Mutating a nanobody against a CGNR zinc finger protein

The target is a zinc finger CGNR domain-containing protein from Actinomycetes.

Target sequence: MAVRAVELCVALLHEQPTVSSVTEVLRRHGEHGDLGLDDSDVAAMRAAAARLRDVLGAGDAGAAAGLLNGLLSEAGRPPRLTSHRGTTSWHLHVDSGDDASWGEWFLASSAMALAVLVADHQRVPGGLCASAGCGRPYLDLGGGSPRRYCSARCATRERVAAHRSRTPR

Starting nanobody, numbered sequentially along the chain: QVQLQESGGGLVQAGGSLRLSCAASGSSVSFYNMGWYRQAPGKEREFVAAISDVGITKYRDSVKGRFTISRDNAKNTVYLQMNSLKPEDTAVYYCAAASYGKTGDTIYWGQGTQVTVSS

Every structure and every effect on binding described here is a computed prediction, not a measurement.

The first round makes the mutation Ala98Glu in the binder's CDR3, where alanine only grazes the target's Thr88. What does this do to binding? It is predicted to enhance binding, and the variant becomes the incumbent, the design on which further mutations are made. Glu98 rests against Thr88, so the longer side chain probably fills space that alanine leaves open, though its charge may also matter.

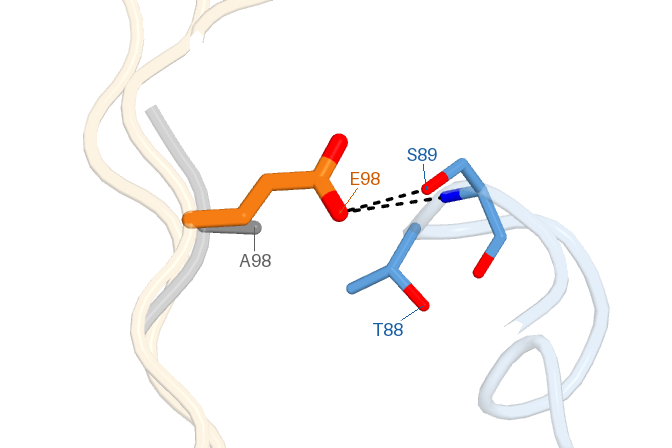
Ala98Glu is shown with the old side chain in gray, the new one in orange and the target's Thr88 and Ser89 in blue. Only one of the repeated predictions is pictured each time, with dashes for its possible hydrogen bonds; only those that persist from model to model count as bonds in the text.

Lys102 in CDR3 lies against the target's Ser101, Trp102 and Trp105, hydrogen bonds to the backbone of Ala100, and bonds through its own backbone to Glu31. Is Lys102Leu a gain, a loss or neutral? It is a large predicted loss. The variant cannot be placed reliably on the target, so its contacts are unknown. Leucine is hydrophobic enough for tryptophan neighbours, but presumably lacks the reach and charged tip that this site favors.

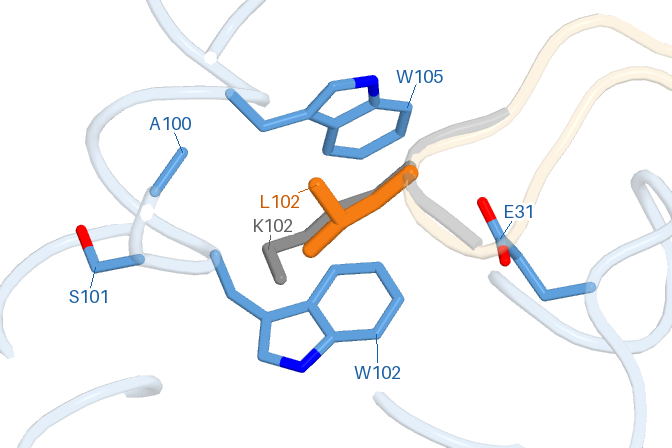
Lys102Leu is shown with the target's Glu31, Ala100, Ser101, Trp102 and Trp105.

The binder's neighbouring Thr103 hydrogen bonds to the target's Glu31 through both side chain and backbone, and touches Glu31 and Trp102. Is binding enhanced by Thr103Ser? No, predicted binding is essentially unaltered, and the incumbent stays. Serine keeps the hydrogen bonds but gives up the packing, while the binder's Asp53 loses its bond to the target's Met1 and Tyr100 its contact there. Threonine's methyl group seems to contribute little.

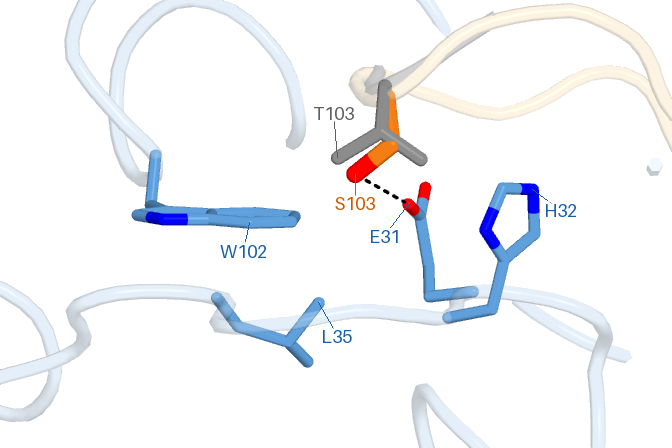
Thr103Ser is shown with the target's Glu31, His32, Leu35 and Trp102.

In CDR1, Phe31 leans on the target's Glu7, Arg28 and His29. How does Phe31Val affect binding? It leaves modelled binding about the same and is not kept. Valine reaches only His29, which suggests that the ring's contacts with the charged Glu7 and Arg28 bring little net benefit.

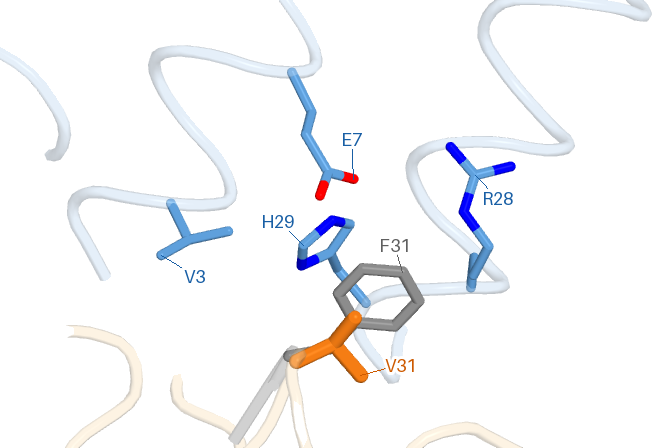
Phe31Val is shown with the target's Val3, Glu7, Arg28 and His29.

Asp53 in CDR2 hydrogen bonds to the backbone of the target's Met1, Ala2 and Val3, and sits against Met1 and Val3. Does Asp53Phe count as gain, loss or neutral? It counts as a large computed loss, with no trustworthy arrangement of the complex. A carboxylate suits the exposed backbone NH groups at the start of a helix. Phenylalanine cannot replace those bonds and is probably too bulky as well.

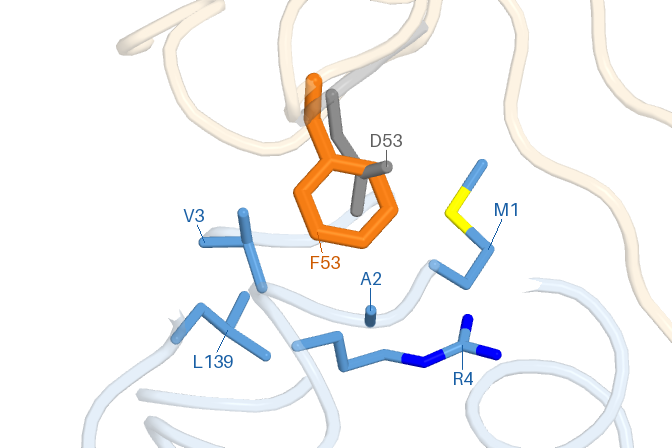
Asp53Phe is laid onto the earlier design's pose, beside the target's Met1, Ala2, Val3, Arg4 and Leu139.

Ile107 in CDR3 contacts the target's Thr88. Does Ile107Leu strengthen binding? No, the prediction hardly moves, and isoleucine stays. Leucine makes the same contact, and elsewhere the binder's Tyr100 gains a hydrogen bond to the target's His91 without evident benefit. Either aliphatic shape appears able to cover Thr88.

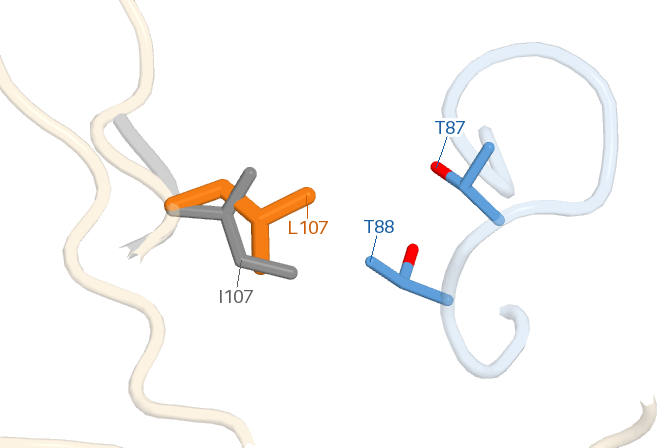
Ile107Leu is shown with the target's Thr87 and Thr88.

This round returns to the binder's Lys102, with its bonds to the target's Glu31 and Ala100 and its place against Ser101, Trp102 and Trp105. What does Lys102Val do? It severely impairs predicted binding, and no dependable pose emerges. Valine, like leucine, is branched and uncharged. Together they suggest that the site needs a long chain to lie along the tryptophans and an amine to reach the Ala100 backbone.

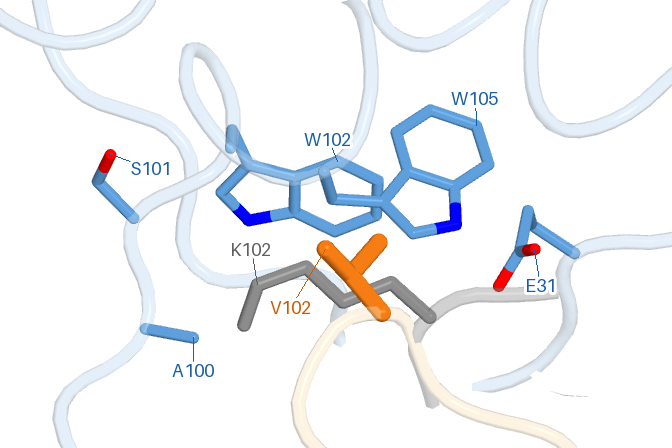
Lys102Val is shown with the target's Glu31, Ala100, Ser101, Trp102 and Trp105.

The incumbent still has Phe31 against the target's Glu7, Arg28 and His29. Is Phe31Ile best labelled gain, loss or neutral? It is neutral in the prediction and is set aside. Isoleucine retains only the His29 contact, while the binder's Lys102 adds a bond from its backbone to the target's Ser96 and a contact with Ala100. As with valine at position 31, the aromatic ring looks dispensable.

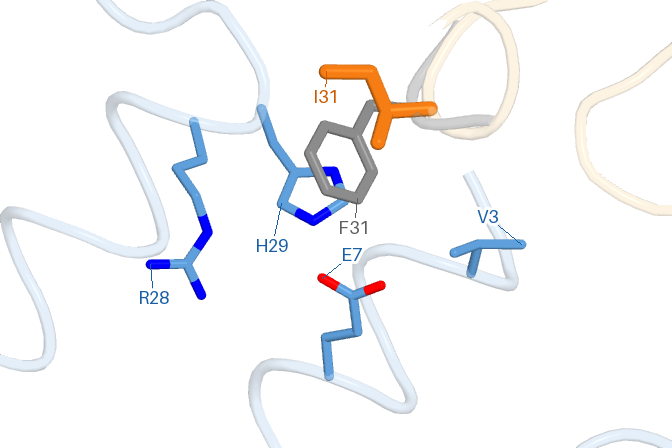
Phe31Ile is shown with the target's Val3, Glu7, Arg28 and His29.

Ile56 in CDR2 rests on the target's His121. Is binding enhanced by Ile56Arg? Yes, it is predicted to be enhanced, and Arg56 joins Glu98 in the new incumbent. Arginine trades the His121 contact for a salt bridge with the target's Asp120. That charge pairing probably explains the gain, which comes even though the binder's Asp53 loses its bond to the Met1 backbone.

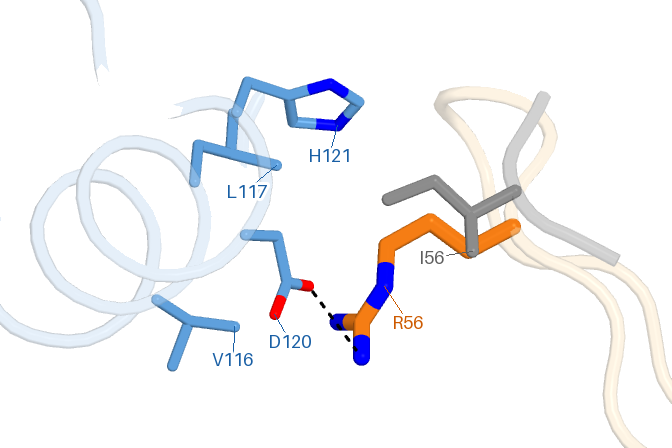
Ile56Arg is shown with the target's Val116, Leu117, Asp120 and His121.

The binder's Glu98 lies against the target's Thr88. What is the effect of Glu98Asn? It greatly weakens computed binding, so glutamate stays. Asparagine still touches Thr88, but the binder's Tyr37 shifts its hydrogen bond from the backbone of the target's Ser89 to that of Thr88, and the binder's Lys58 loses its bond to the Trp90 backbone. Touching Thr88 is apparently not enough, and glutamate's length or charge may help align the binder with this loop.

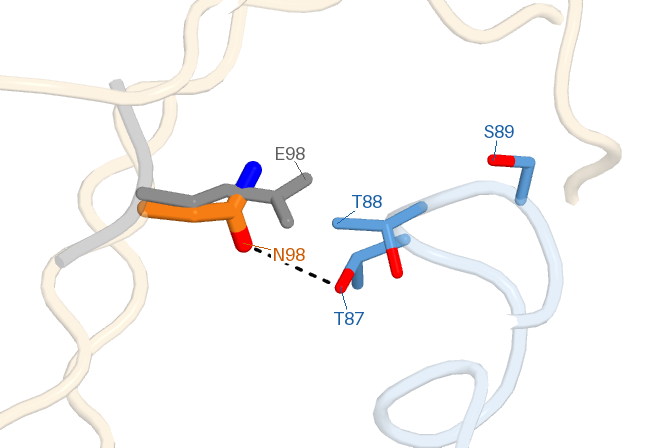
Glu98Asn is shown with the target's Thr87, Thr88 and Ser89.

Asp105 in CDR3 both touches and hydrogen bonds to the target's His84. Would Asp105Thr be a gain, a loss or neutral? It is a predicted loss, and the incumbent stands. Threonine lets go of His84 and merely brushes the target's His93. A carboxylate is likely a better partner for these histidines than a branched, neutral side chain with less reach.

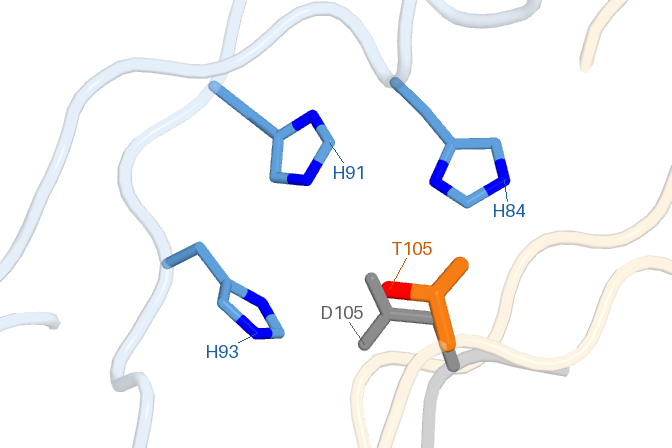
Asp105Thr is shown with the target's His84, His91 and His93.

The binder's Thr103 remains bonded to the target's Glu31 and in contact with Trp102. Does Thr103Gln improve binding? No, modelled binding is much the same, and threonine is retained. Glutamine gives up those contacts and hydrogen bonds to the backbone of the target's Asp34. Either the new bond compensates, or the old contacts are worth little.

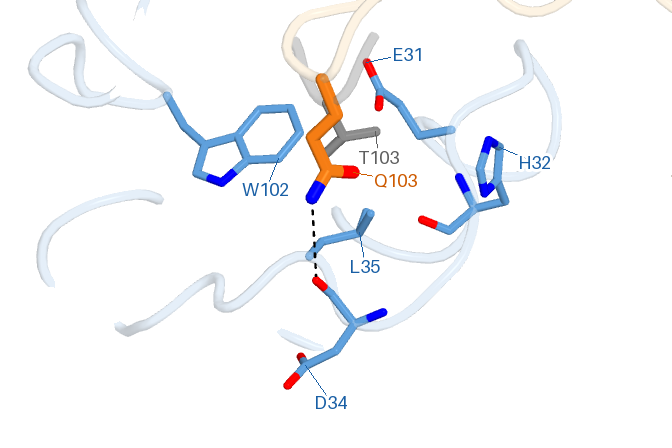
Thr103Gln is shown with the target's Glu31, His32, Asp34, Leu35 and Trp102.

Glu98Arg reverses the charge of the binder residue that sits against the target's Thr88. What happens to binding? It is predicted to fall sharply, and the complex is too uncertain for contacts to be read. Arginine's bulk or its positive charge could be responsible. Since glutamate also outperforms alanine and asparagine, the position seems to prefer an acidic side chain of that length.

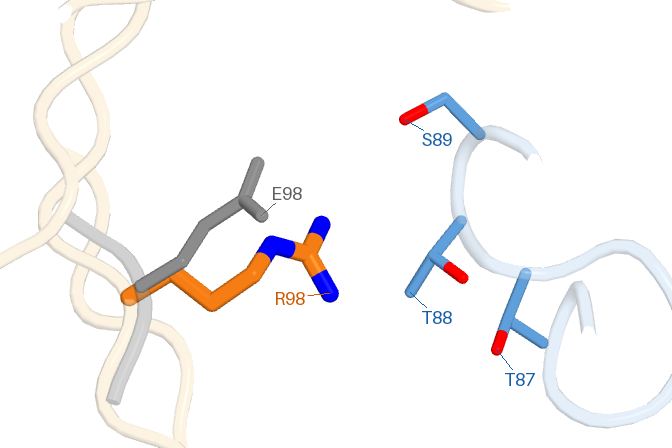
Glu98Arg is shown with the target's Thr87, Thr88 and Ser89.

Thr103Glu puts an acid where the binder's threonine meets the target's Glu31 and Trp102. Is this gain, loss or neutral? It is computed to be neutral and is not carried forward. Glu103 finds no lasting partner, while the binder's Tyr32 comes to touch the target's Gly30 and its Tyr108 bonds to the Gly30 backbone. With serine, glutamine and glutamate all tolerated, the side chain at 103 probably carries little of the interface.

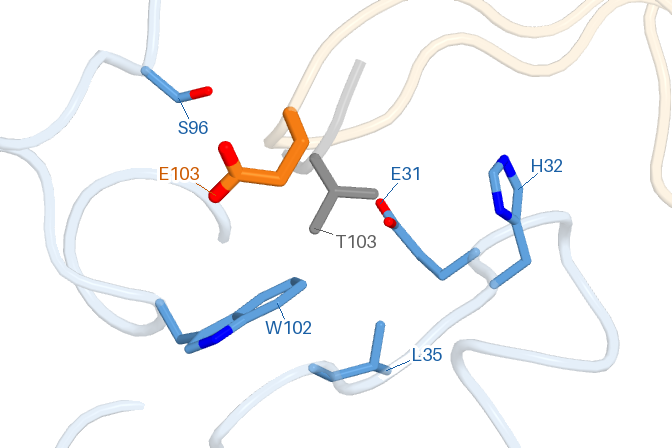
Thr103Glu is shown with the target's Glu31, His32, Leu35, Ser96 and Trp102.

In the incumbent, Asp53 bonds to the backbone of the target's Ala2 and Val3 and touches Met1 and Val3. Is binding enhanced by Asp53Gln? No, predicted binding is diminished, and aspartate stays. Glutamine still touches Val3 but bonds only to the Met1 backbone, and the binder's Val54 loses contact with the target's Leu117. Being polar may make it less disruptive than phenylalanine, but it seems to cap the helix less well than a short carboxylate.

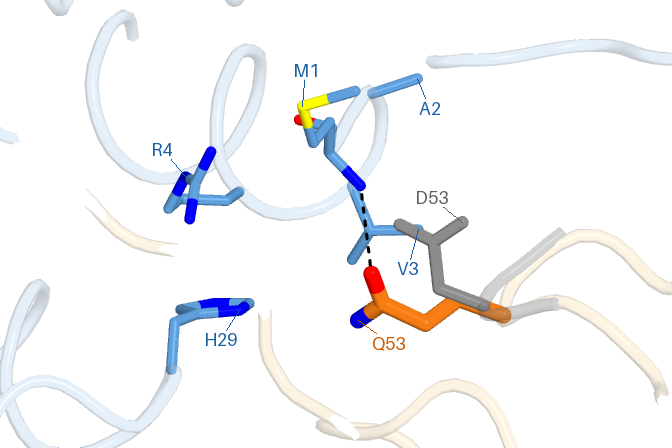
Asp53Gln is shown with the target's Met1, Ala2, Val3, Arg4 and His29.

Phe31Ser replaces the binder's ring against the target's Glu7, Arg28 and His29 with a small polar side chain. What does it do to binding? It enhances predicted binding, and the variant becomes the incumbent. Ser31 nestles against the target's Val3, Arg4 and His29 and hydrogen bonds to His29. The binder's Tyr32 gains bonds to the target backbone at Arg28 and Gly30, and its Thr106 at Gly30. Valine and isoleucine bring no such benefit, so the likely cause is serine's hydroxyl, its still smaller size, or both.

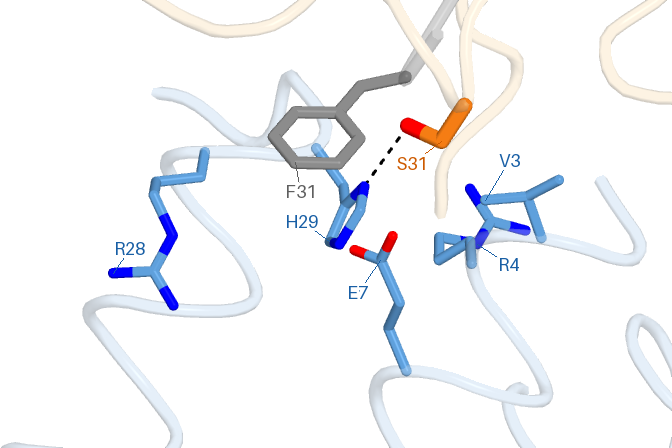
Phe31Ser is shown with the target's Val3, Arg4, Glu7, Arg28 and His29.

The best design overall combines Ala98Glu, Ile56Arg and Phe31Ser. It is predicted to bind far better than the starting nanobody, although its modelled interface is only moderately certain.

Final sequence: QVQLQESGGGLVQAGGSLRLSCAASGSSVSSYNMGWYRQAPGKEREFVAAISDVGRTKYRDSVKGRFTISRDNAKNTVYLQMNSLKPEDTAVYYCAAESYGKTGDTIYWGQGTQVTVSS

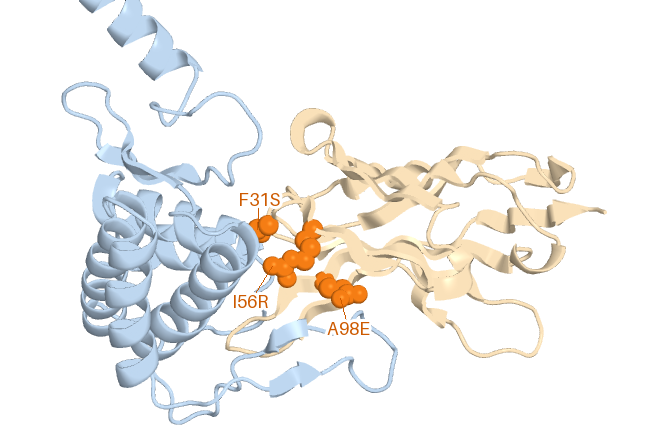
The whole final complex is shown with the target in pale blue, the binder in pale orange and the side chains that differ from the start as orange spheres.

What, then, does this target want from a binder? The predictions favor well-placed charged and polar side chains: a short acid at 53 for the start of the target's first helix, lysine at 102 beside the target's Trp102 and Trp105, glutamate at 98 against the Thr88 loop, and aspartate at 105 for His84. They also favor arginine at 56 to pair with Asp120, and a small hydrogen-bonding residue at 31 beside His29.

Binder position 103 accepts several polar residues, and 107 takes leucine as readily as isoleucine, with no predicted gain at either. The changes to avoid, by these predictions, are branched hydrophobic residues at 102, an aromatic ring or longer amide at 53, asparagine or arginine at 98, and threonine at 105.